The target is the Obg domain of the GTPase Obg from Porphyromonas gingivalis.

Target sequence: SNFVDYVKIYCRSGKGGRGSTHFRREKYIPKGGPDGGDGGRGGHVFLRGNRNYWTLLHLRYDRHIMATNGQSGGAKRSTGANGEDRIIEVPCGTAVYDADTGEFITDITEHGQQVMLLQGGRGGHGNTFFKTATNQAPRYAQPGEPAQERMVIMQLKML

Starting minibinder sequence: SIKKRFFRDSDKFAKLLNEAAKDPKVLPKVLAARARFFAEVKKIFEDNADLPDDDEAEKINKALIRLIETAEKLLNQ

Predicted structure:
């Protein structure tokens, strides 16, 4: 093949934030109802074609690409903040493969073309979500979904 | 720093390459120079996928300076 530039990088999406297990504290009420909010989603990792890049060498200086985690839910049904996404800028004509299996993942051919490489984890539901007629005060919340991680090889194809 | 110089000089070559793309007599020559740059870099990284050490990074920066100088000369002919 006619690859002129090559890089191997580690990528990881953000994990989802945990849902909160929290109860309202009201004056003169010994046992408040649940008010834990959901965790935020973890950040995604995207690939994006950019005509102003002519080389993959910028990625040799930044070989560990990690989006940030979603934050935990809070009191008063507050939702945790989503993690920040990471966008990996690549030249147009970049082919992307899984480094462990050799599987072709995608081909970035156009400026502005954007492809999700790794999905951020979903935030967990807080205890408020689990309230039912038979369980008025749930003492649990969901953890966030784990991050995805992947080693990838990117190769710049001339012509 | 070494990394900062690379990014600055990489942006400079991107602009020279865009200028070369406007001139069909110059563009093939600049692309040939770029191919020689990539071949030089490949030798520097031949079996190493990790972050370049300071010696490797300096060699890459020196090669990039030569690429820029070649492109500038070709655009001034």
């Amino acid at each position: 093949s006619n690859f002129v530039d090559y890089v191997k990088i580690y990528c990881r999406s953000g994990k989802g934030g945990r849902g909160s297990t929290h109860f309202r504290r009201e004056k003169y009420i010994p046992k408040g109802g649940p008010d834990g909010g959901d965790g935020g989603r973890g950040g995604h990792v995207f690939l994006r074609g950019n005509r102003n890049y002519w080389t993959l060498l910028h990625l040799r200086y930044d070989r560990h690409i990690m989006a940030t985690n979603g934050q935990s839910g809070g009191a008063k049904r507050s939702t945790g903040a989503n993690g920040e996404d990471r966008i990996i800028e690549v030249p147009c004509g970049t082919a992307v493969y899984d480094a462990d299996t050799g599987e072709f993942i995608t081909d970035i051919t156009e400026h502005g073309q954007q492809v999700m490489l790794l999905q951020g984890g979903r935030g967990g539901h807080g205890n408020t979500f689990f309230k039912t007629a038979t369980n008025q005060a749930p003492r649990y919340a969901q953890p966030g979904e784990p991050a995805q991680e992947r080693m990838v090889i990117m190769q710049l194809k001339m012509l | 720093s070494i990394k900062k110089r690379f990014f600055r000089d990489s942006d400079k070559f991107a602009k020279l390459l865009n200028e070369a793309a406007k001139d069909p007599k110059v563009l093939p020559k600049v692309l040939a120079a770029r191919a020689r740059f990539f071949a030089e870099v490949k030798k520097i990284f031949e079996d190493n996928a990790d972050l370049p050490d300071d010696d490797e990074a300096e060699k890459i920066n020196k090669a990039l300076i030569r690429l820029i100088e070649t492109a500038e000369k070709l655009l001034n002919q």

All structures and outcomes described here are computational predictions, and none has been checked by experiment.

The mutation Phe38→Gly, in helix 2 of the binder, is predicted to reduce affinity relative to the starting design, which serves as the baseline. Phe38 rests against target Val4, Trp54 and Thr55, whereas glycine only grazes target Asn2 and Phe3. The binder shifts and finds other contacts, but these apparently cannot replace the buried ring. The baseline is unchanged.

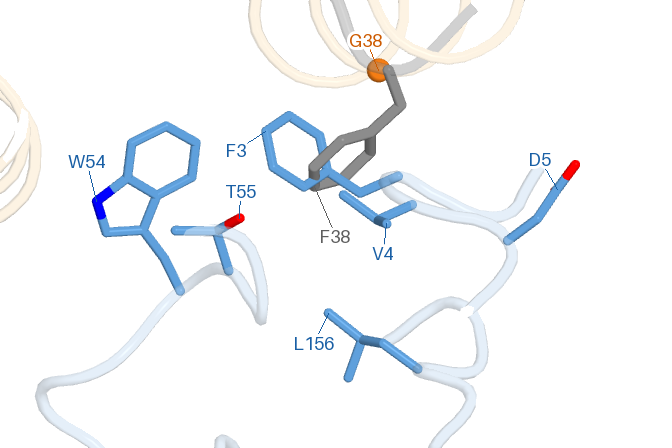
Binder Phe38→Gly, with the old side chain in gray, the new residue in orange and target residues, including Val4, Trp54 and Thr55, in blue. In every panel, a dashed line is a polar contact in that particular model; the discussion ignores those that don't recur across predictions.

Carrying Ser10→Met and Phe45→Glu, the binder is expected to attach slightly more firmly. In helix 1, Met10 gives up serine's side-chain hydrogen bond to target Trp54 but keeps the backbone one, and spreads across target Tyr53, Trp54, Thr55 and His58. In helix 2, Glu45 trades contact with target Leu57 for a salt bridge to target Arg60. The pose shifts, and either mutation could explain the gain. Both enter the baseline.

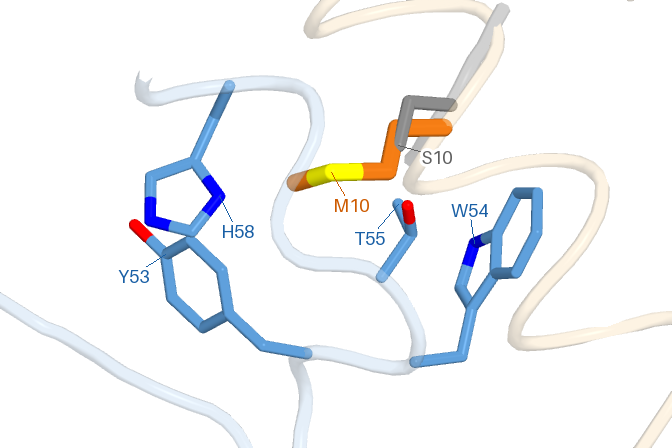
Ser10→Met beside target Tyr53, Trp54, Thr55 and His58.

For Met10→Tyr, predicted affinity shows little departure from the baseline. Tyrosine covers the same surface and adds hydrogen bonds to the backbone of target Trp54 and Thr55. These may only repay the cost of removing water from the polar groups. Met10 is retained.

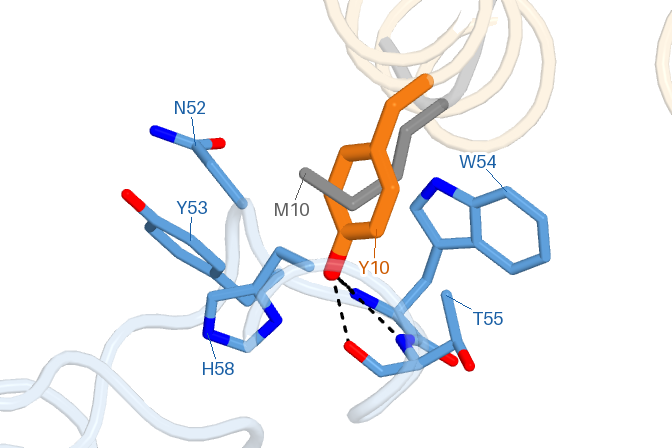
Met10→Tyr with target Asn52, Tyr53, Trp54, Thr55 and His58.

Ala57→Leu, in helix 3, is predicted to lower affinity compared with the baseline. Both side chains touch target Tyr61, but in the variant binder Phe6 loses target His58 and Tyr61, and binder Phe7 also leaves that histidine. The added bulk may unsettle helix 1 in this setting, and the variant is set aside.

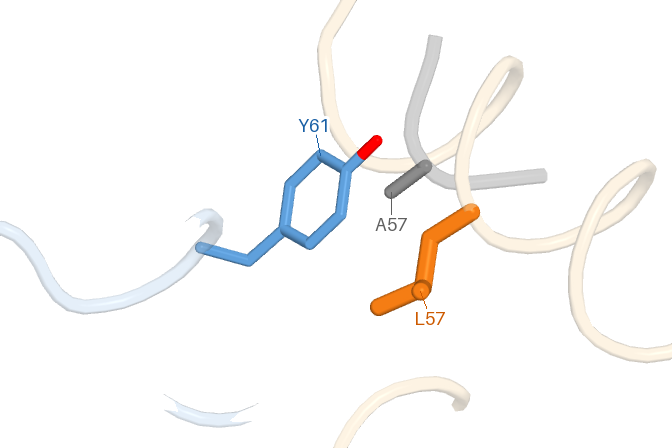
Ala57→Leu next to target Tyr61.

With Lys3→Arg, Arg8→Lys, Met10→Ala and Phe13→Leu, all in helix 1, the binder is modelled to attach less firmly. Ala10 replaces methionine's broad coverage with contact to target Leu57, Leu13 no longer reaches target Trp54, and Arg3 lacks lysine's salt bridge to target Asp62. Binder position 8 makes no lasting contact either way. The pose shifts, plausibly because the smaller side chains support the tryptophan poorly. None of these mutations is kept.

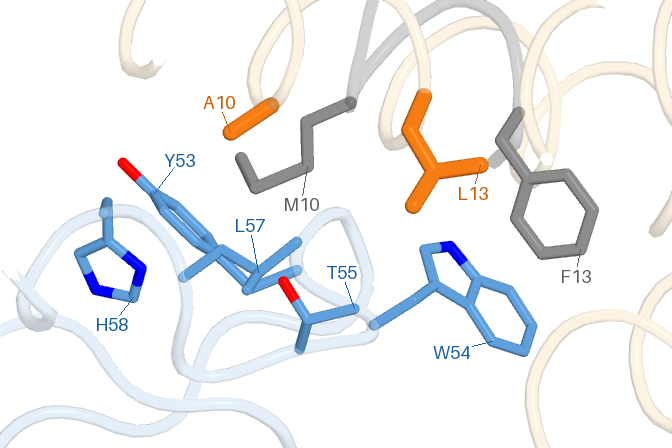
Met10→Ala and Phe13→Leu with target Tyr53, Trp54, Thr55, Leu57 and His58.

For Lys3→Arg, Phe13→Leu, Arg34→Asp and Ala39→Lys together, computed affinity declines steeply. In the baseline, binder Phe13 and Arg34 lie against target Trp54, Lys3 pairs with target Asp62, and Ala39 skims target Phe3. The variant cannot be placed reliably on the target, so damage around the tryptophan is only a conjecture. The baseline stands.

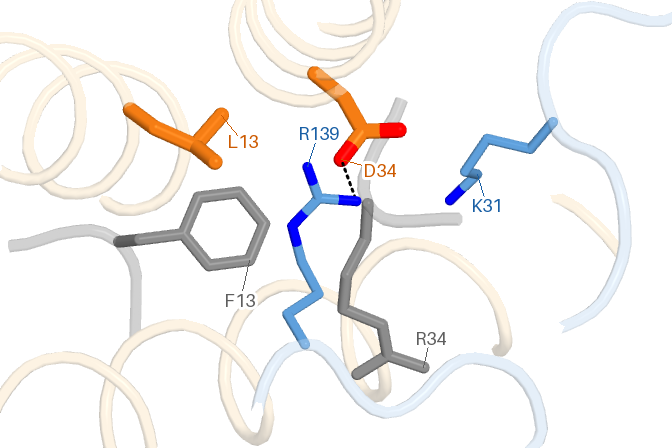
Arg34→Asp and Phe13→Leu, with the old binder laid onto the new pose and target Lys31 and Arg139 drawn.

Asp11→Val, in helix 1, is predicted to reduce affinity greatly. Aspartate has no stable partner on the target, and valine merely brushes target Asn52. Binder Phe6 loses target Tyr61 and binder Phe7 loses target His58, but these changes do not readily explain so large a drop. The variant is not adopted.

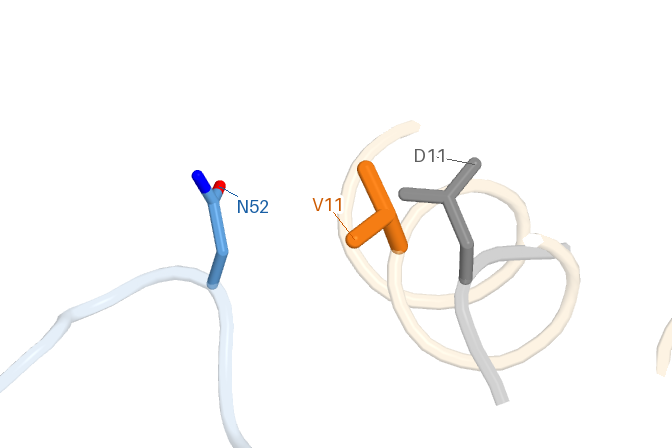
Asp11→Val near target Asn52.

Carrying Phe7→Val, Asp11→Val, Ala14→Gly and Glu56→Ile, the binder is expected to attach far more firmly. In helix 1, Val7 largely relinquishes target His58, Val11 now lies against target Asn52 and Tyr53, and Gly14, like alanine, makes only glancing contact. Further along, binder Lys15 reaches target Asn52, and binder Asn18 hydrogen-bonds to the backbone of target Arg51. In helix 3, Ile56 supplies a hydrophobic partner for target Tyr61 where glutamate had no steady contact.

Since Asp11→Val alone is unfavorable, its effect evidently depends on its companions. Smaller residues at binder positions 7 and 14 may let helix 1 settle along the target loop, although no single mutation can be credited. All four pass into the baseline.

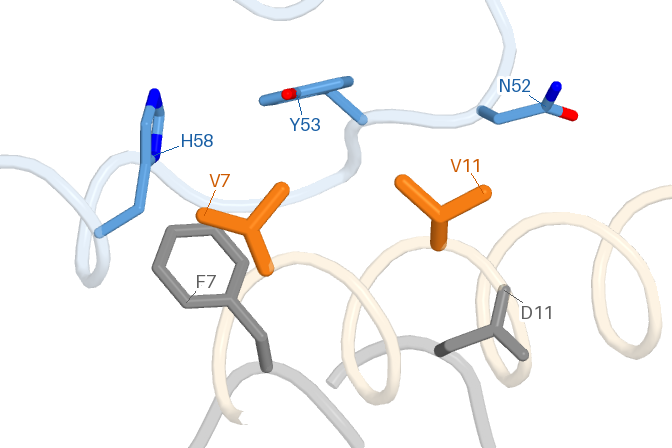
Phe7→Val and Asp11→Val with target Asn52, Tyr53 and His58.

The combination of Val7→Trp, Asp53→Ile, Ile56→Met and Leu64→Trp brings a large decline in predicted affinity. It removes the charge that pairs binder Asp53 with target Arg63, alters a partner of target Tyr61, and puts bulky rings where valine skims target His58 and leucine meets target Trp54. Crowding is plausible, but no dependable pose exists to confirm it. The baseline is retained.

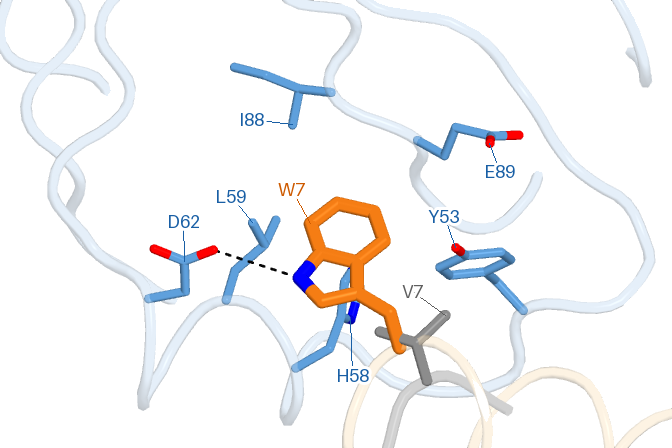
Val7→Trp with target residues including Tyr53, His58, Leu59 and Asp62.

Phe6→Asn with Val41→Gln is predicted to weaken binding. Binder Phe6 and Val41 meet target Leu57 from helices 1 and 2, and Phe6 also touches target His58. Asn6 has no persistent contact, Gln41 hardly reaches the target, and binder Phe37 loses the leucine too. Polar amides seem ill suited to this hydrophobic patch, and neither is kept.

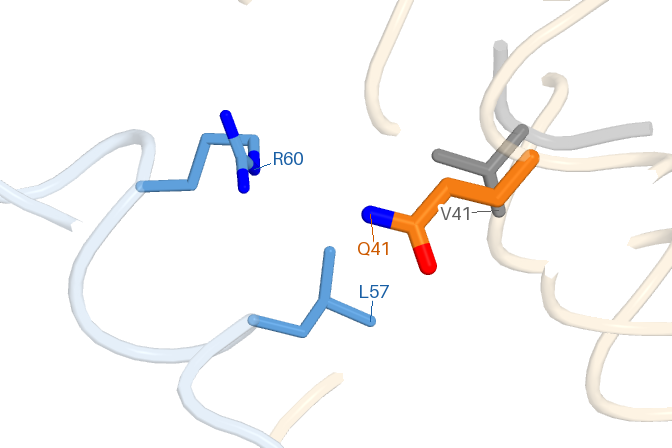
Val41→Gln beside target Leu57 and Arg60.

Bearing Met10→Asn, Gly14→Ser, Arg34→Ser and Leu64→Phe, the binder is modelled to hold far less firmly. All four positions border target Trp54 in the baseline, Gly14 only marginally. Shortening Met10 and Arg34 while enlarging the others may spoil the fit around that ring, though the variant's placement is too uncertain to tell. The baseline does not change.

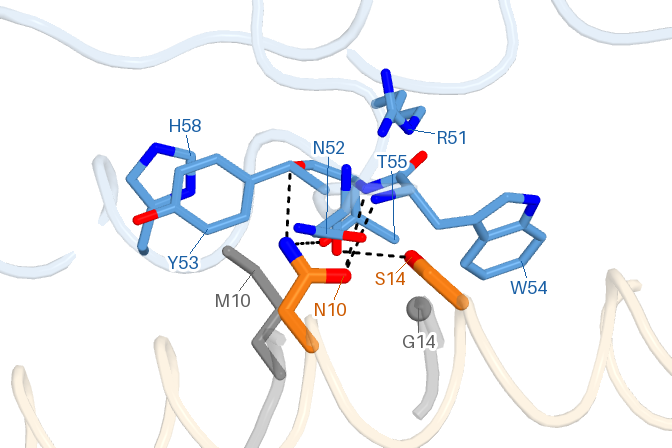
Met10→Asn and Gly14→Ser with target Arg51 through Thr55 and His58.

For Glu45→Phe with Ile60→Leu, computed affinity falls below the baseline. Phe45 touches target Leu57 but cannot reproduce glutamate's salt bridge to target Arg60 or its hydrogen bond to target Tyr61. Leu60, in helix 3, still meets that tyrosine, yet binder Asp53 and Ile56 leave it, and the salt bridge to target Arg63 disappears. Lost charge pairing is a likely contributor, and both mutations are dropped.

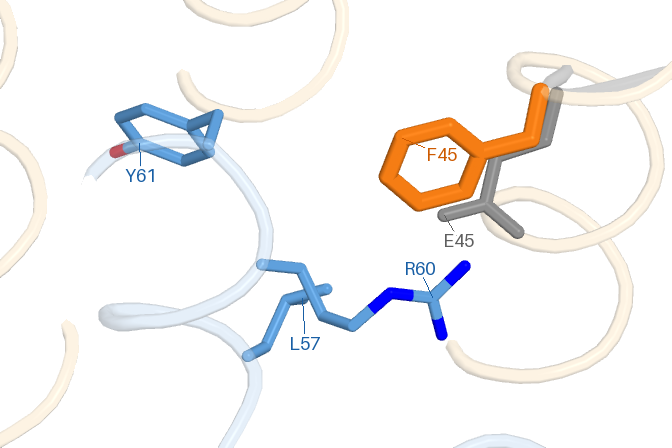
Glu45→Phe with target Leu57, Arg60 and Tyr61.

Val7→Leu with Asp53→Phe is predicted to leave affinity about the same. The longer Leu7 sits against target Tyr53 and His58, while Phe53 forgoes the salt bridge to target Arg63 and lies on target Arg60 and Tyr61. Binder Glu45 loses its hydrogen bond to the tyrosine. Added packing may offset the lost polar interactions, and the baseline remains.

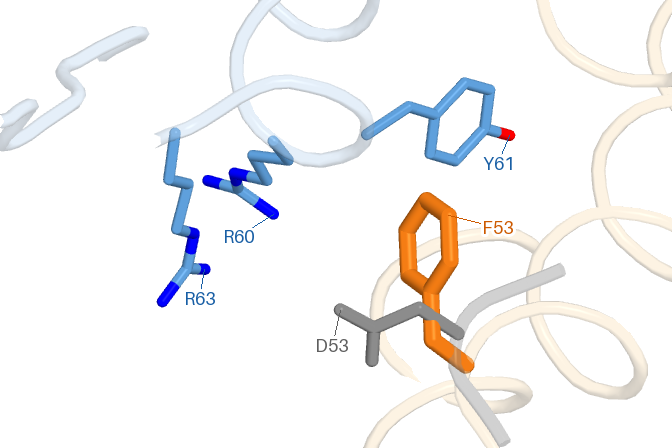
Asp53→Phe with target Arg60, Tyr61 and Arg63.

Carrying Lys3→Arg, Asn18→Gln, Arg34→Lys and Glu69→Asn, the binder is expected to attach with similar firmness. Arg3 moves from target Asp62 to Tyr61. Gln18 keeps the hydrogen bond to the backbone of target Arg51, though not that to target Asn52. Lys34 still flanks target Trp54, and binder position 69 stays outside the interface. These mostly conservative exchanges appear tolerated but are not carried forward.

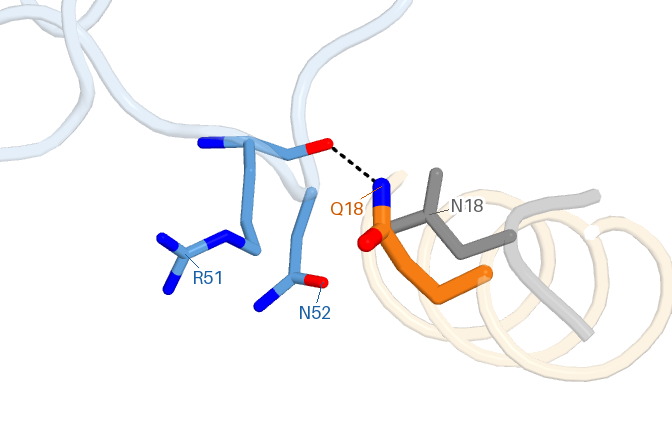
Asn18→Gln beside target Arg51 and Asn52.

For Val7→Leu, Met10→Leu, Asn18→His and Ile60→Leu, the prediction is a probable decline in affinity. Leu10 and His18 reproduce their predecessors' contacts, Leu7 engages target Tyr53 and His58 more fully, and Leu60 adds target Leu57. The contacts offer no clear reason for a loss. The baseline is kept.

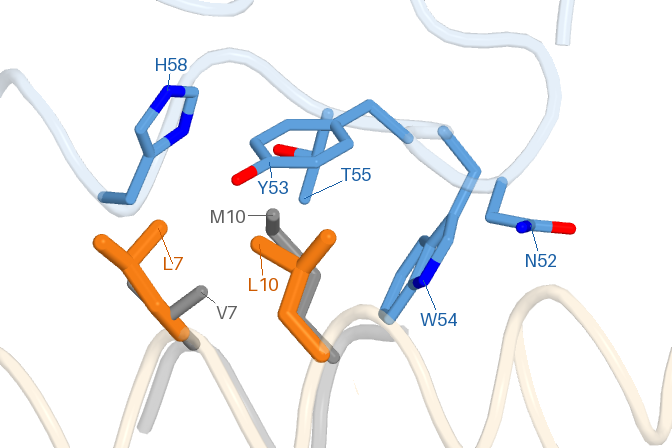
Met10→Leu and Val7→Leu with target Asn52 through Thr55 and His58.

Ala57→Leu, made on the present baseline, is predicted to enhance affinity. Here alanine has no steady contact, whereas leucine reaches target Tyr61 alongside binder Ile56 and Ile60, and binder Glu45 gains packing against target Arg60. The same mutation is unfavorable in the earlier setting, where alanine already touches the tyrosine, so the intervening mutations may have opened a space that leucine can fill. It joins the baseline.

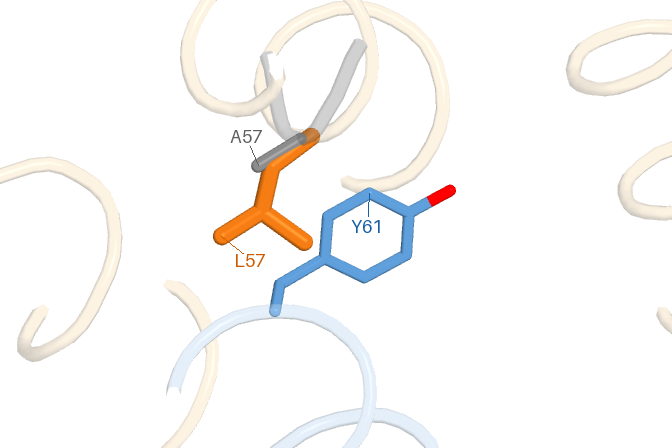
Ala57→Leu and target Tyr61.

With Arg34→Lys alone, the binder is modelled to attach about as firmly as the baseline. Either residue lies against target Trp54, suggesting that a long, positively charged side chain suffices at this helix 2 position, with no special need for arginine's guanidinium group. Arg34 stays.

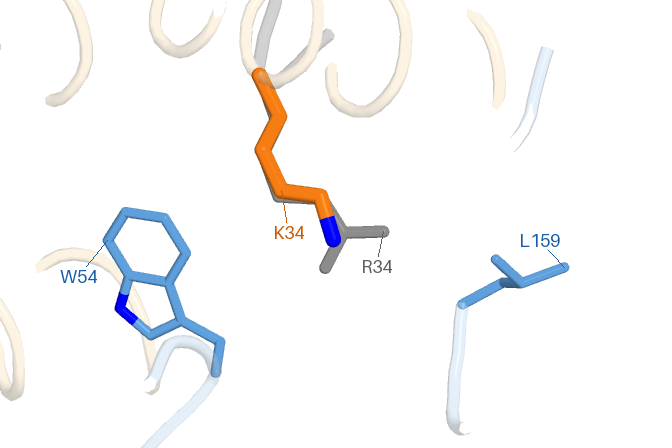
Arg34→Lys with target Trp54 and Leu159.

For Phe6→Gln, Val41→Met, Asp53→Met and Leu67→Trp, predicted affinity declines from the baseline. Gln6 keeps target Leu57 but loses target His58, Met41 only grazes that leucine, and Met53 cannot pair with target Arg63. Trp67, in helix 3, lacks even leucine's faint contact with target Trp54. Binder Ile56 and Ile60 also leave target Tyr61, so the cost may be spread over several sites. The variant is not retained.

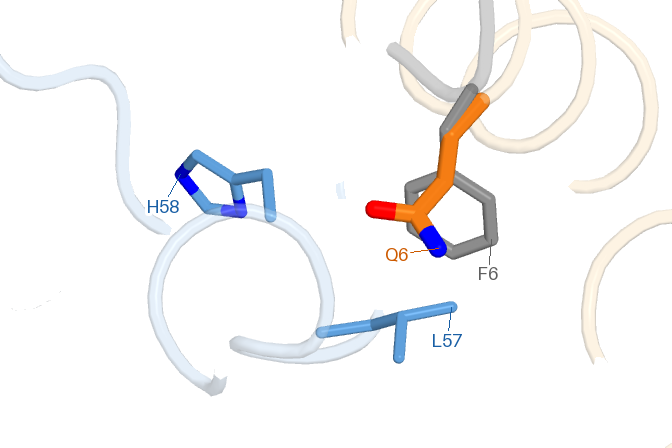
Phe6→Gln beside target Leu57 and His58.

The best design overall carries Phe7→Val, Ser10→Met, Asp11→Val, Ala14→Gly, Phe45→Glu, Glu56→Ile and Ala57→Leu. It is predicted to bind far better than the starting design, and its interface is modelled with confidence.

Final minibinder sequence: SIKKRFVRDMVKFGKLLNEAAKDPKVLPKVLAARARFFAEVKKIEEDNADLPDDDILEKINKALIRLIETAEKLLNQ

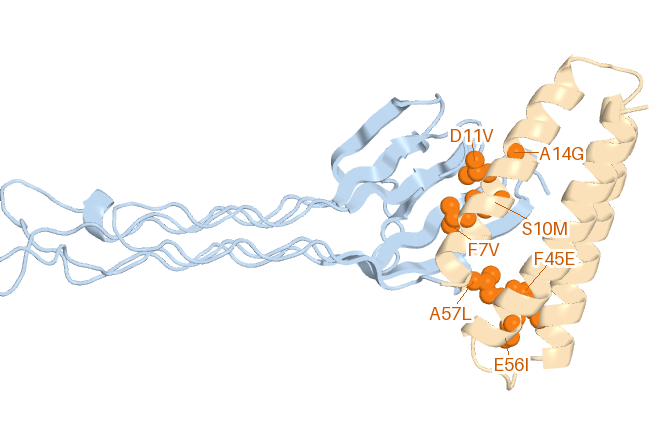
The whole final complex, with the target in pale blue, the binder in pale orange and side chains that differ from the start as orange spheres.

Taken together, the predictions favor a binder that surrounds target Trp54, Leu57 and Tyr61 with nonpolar surface. The tryptophan is enclosed by binder Phe13, Phe37, Phe38 and Leu64, with methionine or tyrosine at position 10 and arginine or lysine at 34. The leucine is best served by binder Phe6, Phe37 and Val41. The tyrosine suits aliphatic side chains at binder positions 56, 57 and 60.

Around this core, the predictions favor complementary polar groups: binder Glu45 opposite target Arg60, an amide at position 18 for the backbone of target Arg51, and Asp53 opposite target Arg63, although phenylalanine there is tolerated together with Leu7. Binder Val11 and Leu57 are favored only in designs that also have small residues at positions 7 and 14 and isoleucine at 56, so neither should be transferred in isolation. The predictions argue against stripping large side chains from around target Trp54, placing polar amides against target Leu57, and combining bulkier aromatics at binder position 64 with other interface changes.